User: How does this nanobody sit on its target, a DUF2218 domain-containing protein from Actinomycetes?

Target: MTISSTAAVATDRPARYAKQLASHMGRKAATEWDEEAGQGWIQFPTGKATLAAGDDVLLVALVADDAESRDRLEGVVGRHLVRFGAKDELVCSWVRTDGTQGSEQRNDADETPAETPADRPQSEER

Starting nanobody: EVQLVESGGGLVQPGRSLTLSCAASGFTFDPIIMGWYRQAPGKQRELVAAILGELIYYADSVKGRFTISRDNAKNSIYLQMNSLRPEDTALYYCAALEVSASSSRFYWGQGTQVTVSS

Computed backbone of the complex, before any changes:
């Protein structure tokens, strides 16, 4: 059963952040970013994030094996994007196709972009 | 085989309206994102409008003038373009994103030309 979530992240630099995200995740996962097409994807073990850049928005489609993976991957993708775009104050709000409340990621005023040990979702450091 | 077939383009005067249609077929899964892109001569392809489940996105240049809609029963999307301007002149492409947890495919139509000229 396909479980999905979508986000429209407002930014003047959608391709820049998409490329940065794909490059970062590419250290541990298969990724692709096609600069000319403005499209790409990140393959996680339990789901896939697909990226499409407009002029002033980054569109993200997330499909996962189950709801737990979808929820976790919303956090992984969203937290990385908002951290990369802290100066632009990016907000990543997810809308789920099953009607349940999607998560939202943003930097709070006191969050530090150079965060070191955010390797687990249950960590409360931001 | 997935196919996206656009129609409804043409030559119109500024201030007039056109409706573009895109009929989609051949998908294994319903596309999670469908939308319209355009490419004017000498420019890069630009996302104009998209439907992402319950979300609708419009580029700033078309907000208030263009309306995207989707008819899931016909597997079709439409772009109502009002108050057309010469800068809206472009080849308009229907696009769709079909995804699963392990696969991601973007599909493009061949495009329909919209020319806004006096």
């Amino acid at each position: 059963m396909t479980i999905s979530s979508t986000a429209a992240v407002a930014t003047d630099r959608p391709a820049r952040y998409a490329k940065q995200l794909a490059s970062h995740m590419g250290r541990k996962a298969a990724t692709e970013w096609d600069e000319e097409a403005g499209q790409g994807w990140i393959q996680f073990p339990t789901g896939k994030a697909t990226l499409a850049a407009g002029d002033d928005v980054l569109l993200v489609a997330l499909v996962a094996d189950d709801a737990e993976s979808r929820d976790r991957l919303e956090g992984v993708v969203g937290r990385h994007l908002v951290r990369f775009g802290a100066k632009d104050e990016l907000v990543c709000s997810w809308v789920r196709t099953d009607g349940t409340q999607g998560s939202e990621q943003r930097n709070d005023a006191d969050e530090t972009p150079a965060e070191t040990p955010a390797d687990r979702p249950q960590s409360e450091e931001r | 085989e997935v196919q996206l077939v656009e129609s409804g383009g043409g030559l119109v005067q500024p201030g007039r309206s056109l409706t573009l249609s895109c009929a989609a077929s051949g998908f294994t899964f319903d596309p999670i994102i469908m939308g319209w892109y355009r490419q004017a001569p000498g420019k890069q392809r630009e996302l104009v409008a998209a439907i992402l489940g319950e979300l609708i996105y419009y580029a700033d240049s078309v907000k208030g003038r263009f309306t995207i809609s989707r008819d899931n029963a016909k597997n079709s999307i439409y772009l109502q373009m009002n108050s057309l301007r010469p800068e809206d002149t472009a080849l308009y492409y229907c696009a769709a994103l079909e995804v699963s947890a392990s696969s991601s495919r973007f599909y493009w139509g061949q495009g329909t030309q919209v020319t806004v000229s006096s």

Model: It lies mainly across the target's strands. CDR1 and CDR2 meet target Thr6, while CDR3 reaches target Gln39, Gln43, Lys48, Thr50 and Val63. Numbering is sequential along each chain. The structures, and each swap's effect on binding, are computed rather than measured.

User: Do valine in place of the binder's Leu52 and tryptophan in place of its Phe106 weaken binding?

Model: No, predicted binding is far stronger, making this candidate the current lead. In CDR2, Val52 keeps leucine's contacts with target Thr6 and Leu59. In CDR3, Trp106 leaves target Thr50 but adds a hydrogen bond to target Gln39, which phenylalanine's ring cannot donate. That may help, though neither swap is isolated.

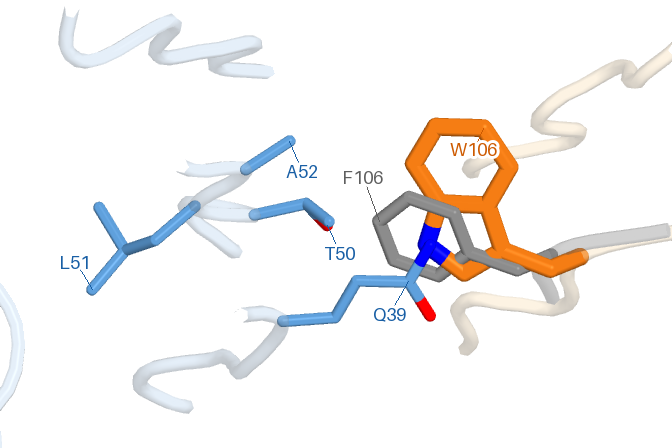
Tryptophan (new, orange) in place of Phe106 (old, gray), with target Gln39, Thr50 and Ala52 (blue). Throughout, dashed lines are the polar contacts of just the one model drawn; the discussion ignores those that don't recur across predictions.

User: If the binder carried glutamate in place of Ser100, would binding strengthen?

Model: No, it is predicted to weaken greatly. This CDR3 serine grazes target Lys48 and Val63. Glutamate finds no lasting partner, and packing elsewhere against target Ala64 and Val95 disappears.

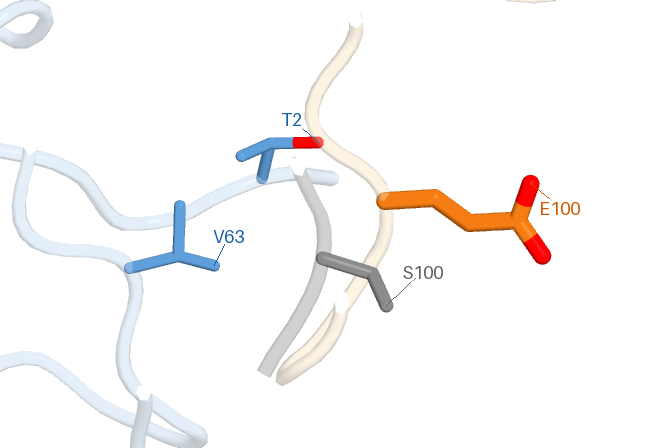
Glutamate in place of Ser100, with target Thr2 and Val63.

User: Are threonine in place of Leu97 and glutamine in place of Ala101 a gain or a loss?

Model: A large predicted loss. Within CDR3, Thr97 still meets target Thr50, but Gln101 loses alanine's backbone hydrogen bond to target Gln43 and packing against target Ala64. Binder Trp106 also loses its hydrogen bond. Either swap could contribute.

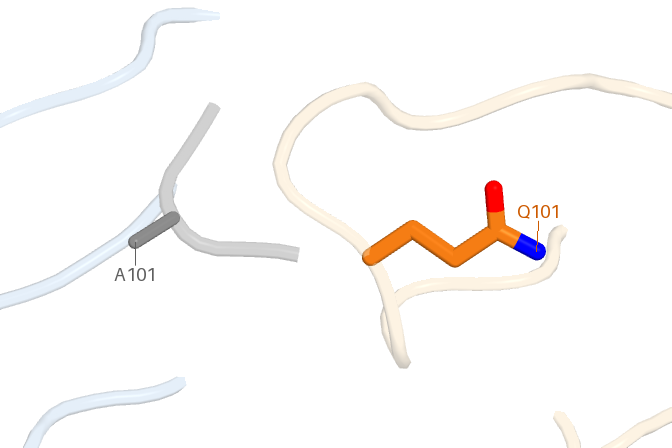
Glutamine in place of Ala101, with the old binder overlaid on the new pose and no target residue close enough to draw.

User: With arginine in place of Ser104, do we lose affinity?

Model: Yes, predicted affinity falls sharply. This CDR3 serine rests against target Lys48 and hydrogen-bonds to target Thr50. The candidate cannot be placed reliably, but a long, positive side chain plausibly fits poorly beside lysine.

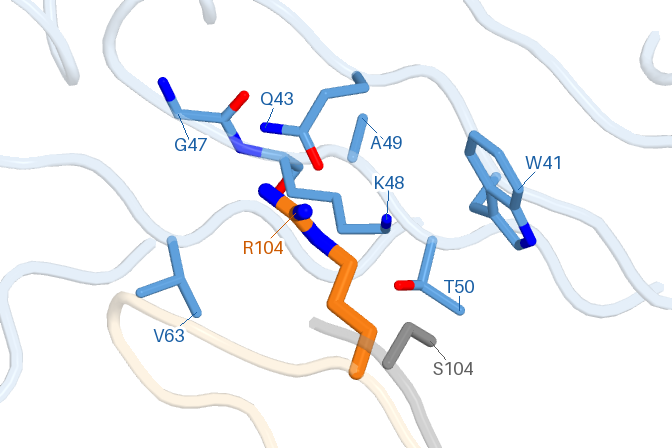
Arginine in place of Ser104, overlaid on the earlier pose, with target Trp41, Lys48 and Thr50.

User: Characterise the effect of phenylalanine in place of Tyr57.

Model: Very unfavourable: modelled binding suffers. The CDR2 ring still touches target Val57 and adds target Leu59, but loses its hydrogen bond to target Asp56, suggesting the hydroxyl matters.

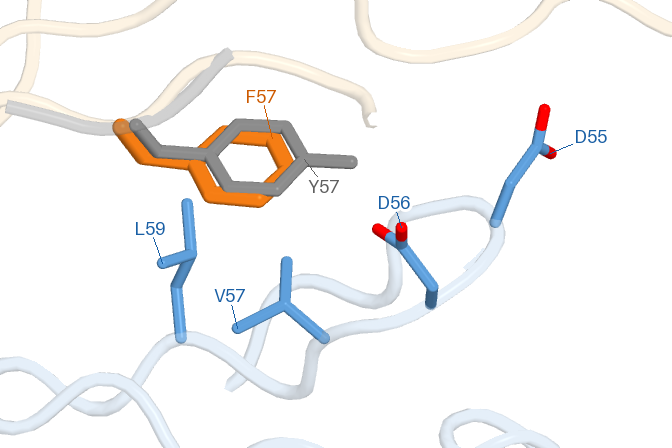
Phenylalanine in place of Tyr57, with target Asp56, Val57 and Leu59.

User: Does valine in place of Ile32 improve binding?

Model: No, predicted binding is much worse. This CDR1 isoleucine spans target Thr6 and Ala61. Valine keeps only the latter, apparently too short to bridge them.

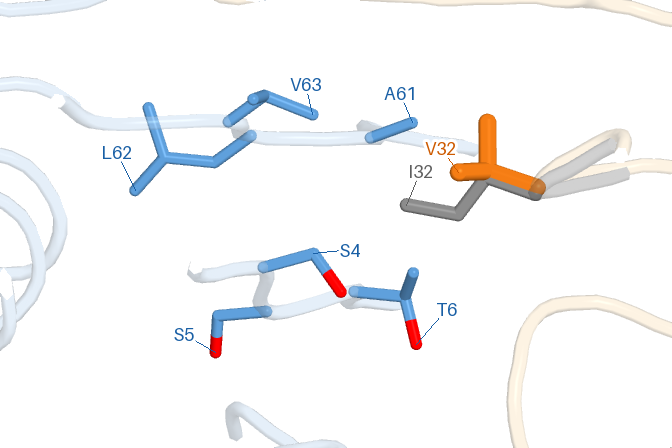
Valine in place of Ile32, with target Thr6 and Ala61.

User: Does glutamate in place of Ser102 make a weaker binder?

Model: Yes, far weaker in the predictions. This CDR3 serine only brushes target Gln43 and Lys48. Glutamate sits near target Asp65, probably repelling it, and binder Ala101 loses contact with target Ala64.

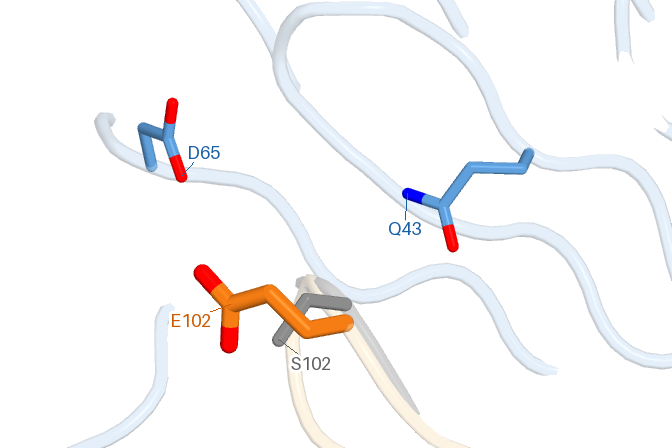
Glutamate in place of Ser102, with target Gln43 and Asp65.

User: Would arginine in place of Gly53 strengthen binding?

Model: No, it is expected to weaken severely. This CDR2 glycine lightly touches target Thr6. No dependable pose emerges with arginine, so a need for glycine's smallness or flexibility is only an inference.

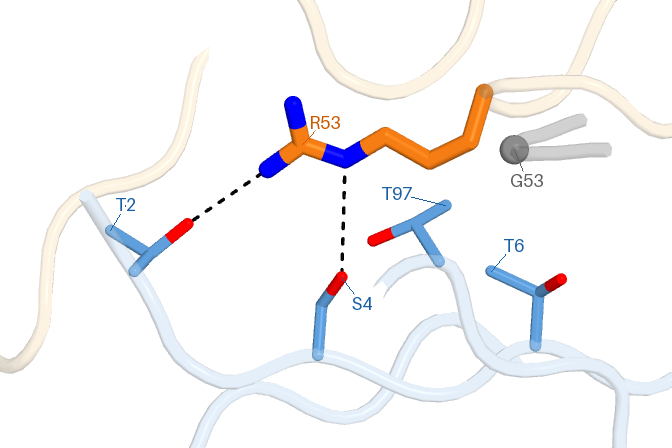
Arginine in place of Gly53, with target Thr6 and Thr97.

User: Is tyrosine in place of Ser100 a gain or a loss?

Model: A heavy computed loss. Like serine, tyrosine hardly engages the target. Despite new packing elsewhere, the binder's backbone hydrogen bonds to target Thr6 and Gln43 vanish. Considering glutamate too, this position seems to prefer something small.

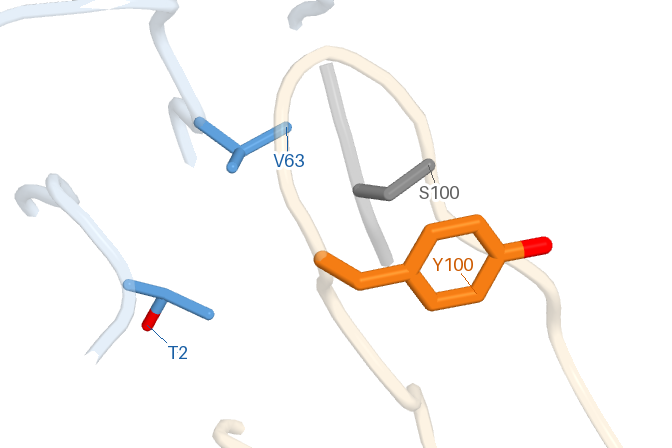
Tyrosine in place of Ser100, with target Thr2 and Val63.

User: With only glutamine in place of Ala101, do we lose affinity?

Model: Yes, predicted affinity falls. Glutamine keeps alanine's contacts with target Gln43 and Ala64 and adds packing against target Val63 and Asp65, so the contacts do not explain the loss.

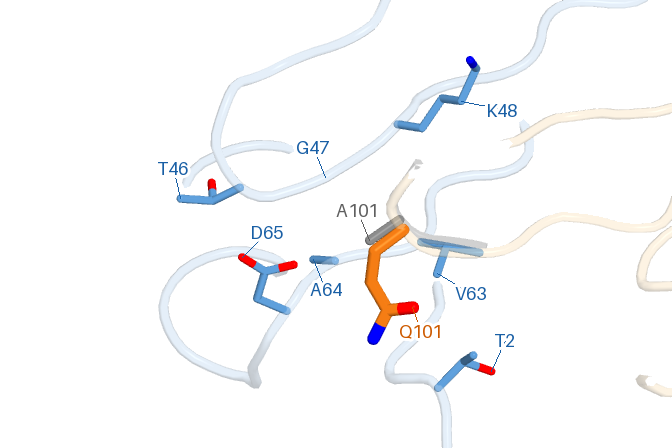
Glutamine in place of Ala101, with target Val63, Ala64 and Asp65.

User: Characterise the effect of leucine in place of Glu54.

Model: Favourable: predicted binding improves, and this candidate becomes the current lead. At this CDR2 position, both residues lie against target Val95, whose nonpolar side chain probably suits leucine better than a charged neighbour.

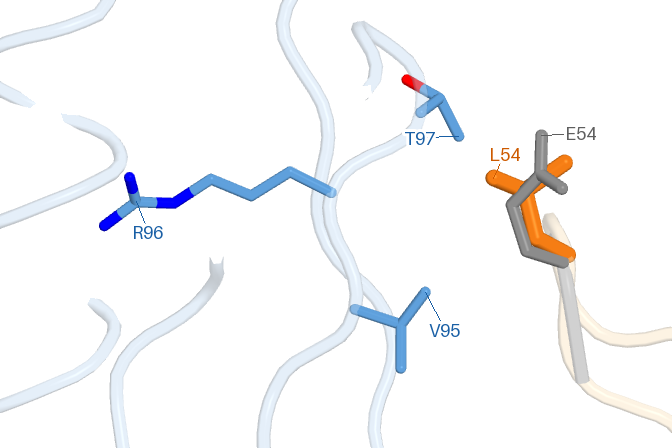
Leucine in place of Glu54, with target Val95, Arg96 and Thr97.

User: Do lysine in place of Ala101 and isoleucine in place of Ser104 improve binding?

Model: No, modelled binding is far worse, with no trustworthy pose. Isoleucine lacks serine's hydroxyl for bonding to target Thr50, and lysine might disturb alanine's contacts, but their effects cannot be separated.

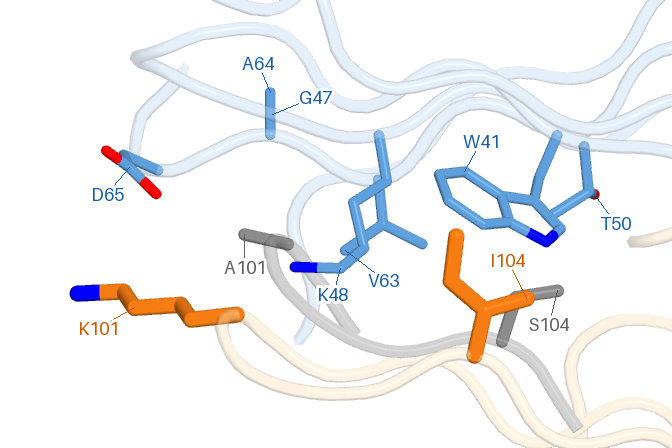
Lysine and isoleucine in place of Ala101 and Ser104, with target Lys48, Thr50 and Ala64.

User: Do phenylalanine in place of Gly53 and aspartate in place of Ser102 weaken binding?

Model: Yes, greatly, by prediction. The original residues only skim the target, and the new contacts are uncertain. Bulk at binder position 53 and negative charge at 102 both echo earlier losses, so either may be responsible.

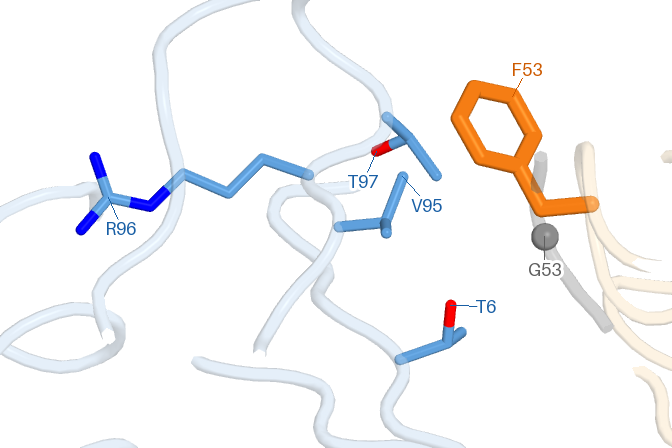
Phenylalanine in place of Gly53, with target Thr6, Val95 and Thr97.

User: If the binder carried methionine in place of Val99, would binding strengthen?

Model: Yes, it is predicted to, and this becomes the current lead. In CDR3, valine reaches only target Val63. Longer, flexible methionine also covers target Lys48, Ala49, Thr50 and Ala61, apparently filling unused space. Binder Ala101 gains a backbone-to-backbone hydrogen bond with target Lys48.

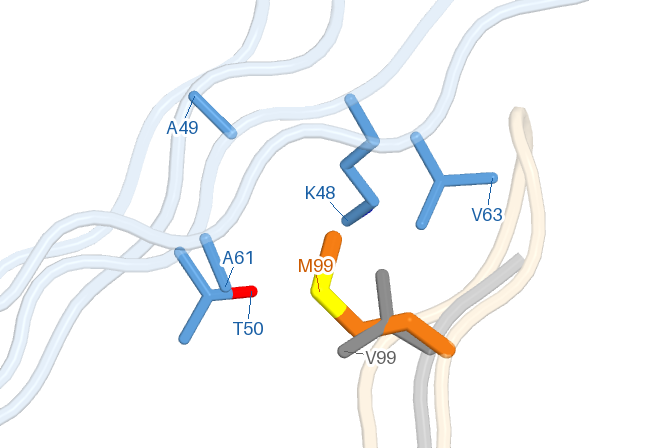
Methionine in place of Val99, with target Lys48, Ala49, Thr50, Ala61 and Val63.

User: Is arginine in place of Ala101 a gain or a loss?

Model: Seemingly neither: predicted binding is about level, so the current lead stays. Arginine keeps the bond to target Gln43, adding a salt bridge to target Asp65 and a hydrogen bond to target Pro45's backbone. Losing alanine's packing and its bond with target Lys48 may offset these.

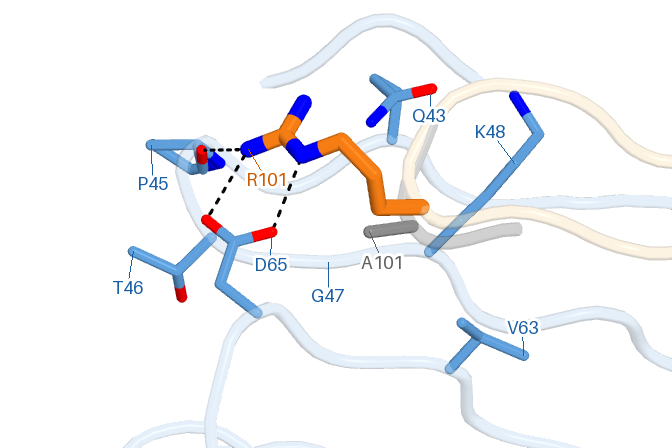
Arginine in place of Ala101, with target Gln43, Pro45 and Asp65.

User: With threonine in place of Ile32 and phenylalanine in place of Ser104, do we lose affinity?

Model: Yes, computed affinity drops steeply. Threonine loses isoleucine's contact with target Thr6 and scarcely reaches target Ala61. Phenylalanine meets target Trp41 and Lys48 but forfeits serine's bond to target Thr50. Both swaps may cost something.

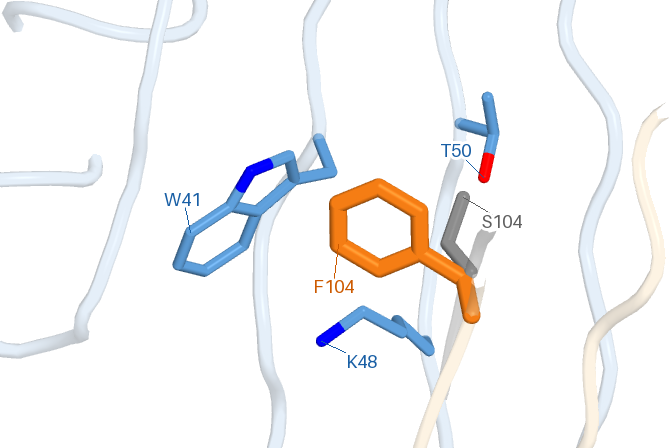
Phenylalanine in place of Ser104, with target Trp41, Lys48 and Thr50.

User: Characterise proline in place of Ile33 together with tryptophan in place of Tyr57.

Model: Strongly unfavourable for predicted binding, with no reliable placement. Isoleucine only grazes target Ala61, but proline could distort CDR1, while tryptophan lacks tyrosine's hydroxyl for target Asp56. Neither cause is established.

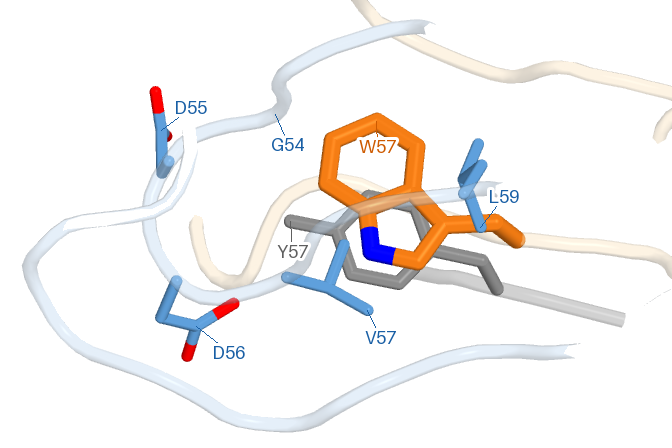
Tryptophan in place of Tyr57, with target Asp56, Val57 and Leu59.

User: Which candidate ranks best overall?

Model: The one carrying Val52, Leu54, Met99 and Trp106, predicted to bind far better than the start.

Its sequence: EVQLVESGGGLVQPGRSLTLSCAASGFTFDPIIMGWYRQAPGKQRELVAAIVGLLIYYADSVKGRFTISRDNAKNSIYLQMNSLRPEDTALYYCAALEMSASSSRWYWGQGTQVTVSS

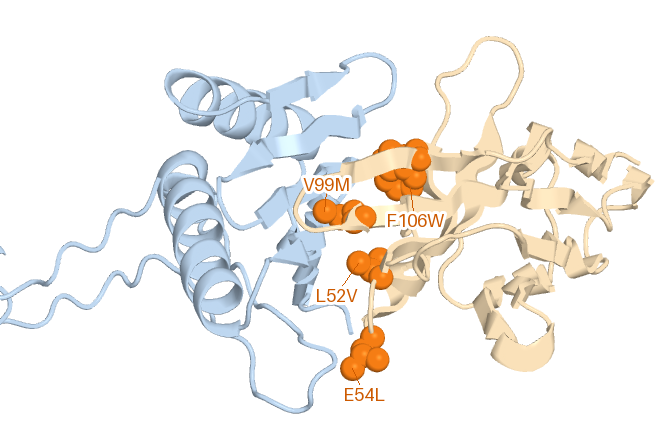
The final complex, target pale blue and binder pale orange, with side chains changed from the start as orange spheres.

User: What does this target want from a binder?

Model: The predictions favour nonpolar side chains that reach across its strands: binder Ile32 against target Thr6 and Ala61, binder Leu54 against target Val95, and binder Met99 between target Lys48 and Val63. They also favour hydroxyls on binder Tyr57 and Ser104, bonding to target Asp56 and Thr50 respectively. Binder Val52 and Trp106 are supported only as a pair.

On the binder, they favour keeping Gly53 and Ser100 small, although both make little contact. Alanine suits position 101, where arginine is comparable and glutamine worse. They argue against shortening Ile32, enlarging Ser104, or putting negative charge at 102, near target Asp65.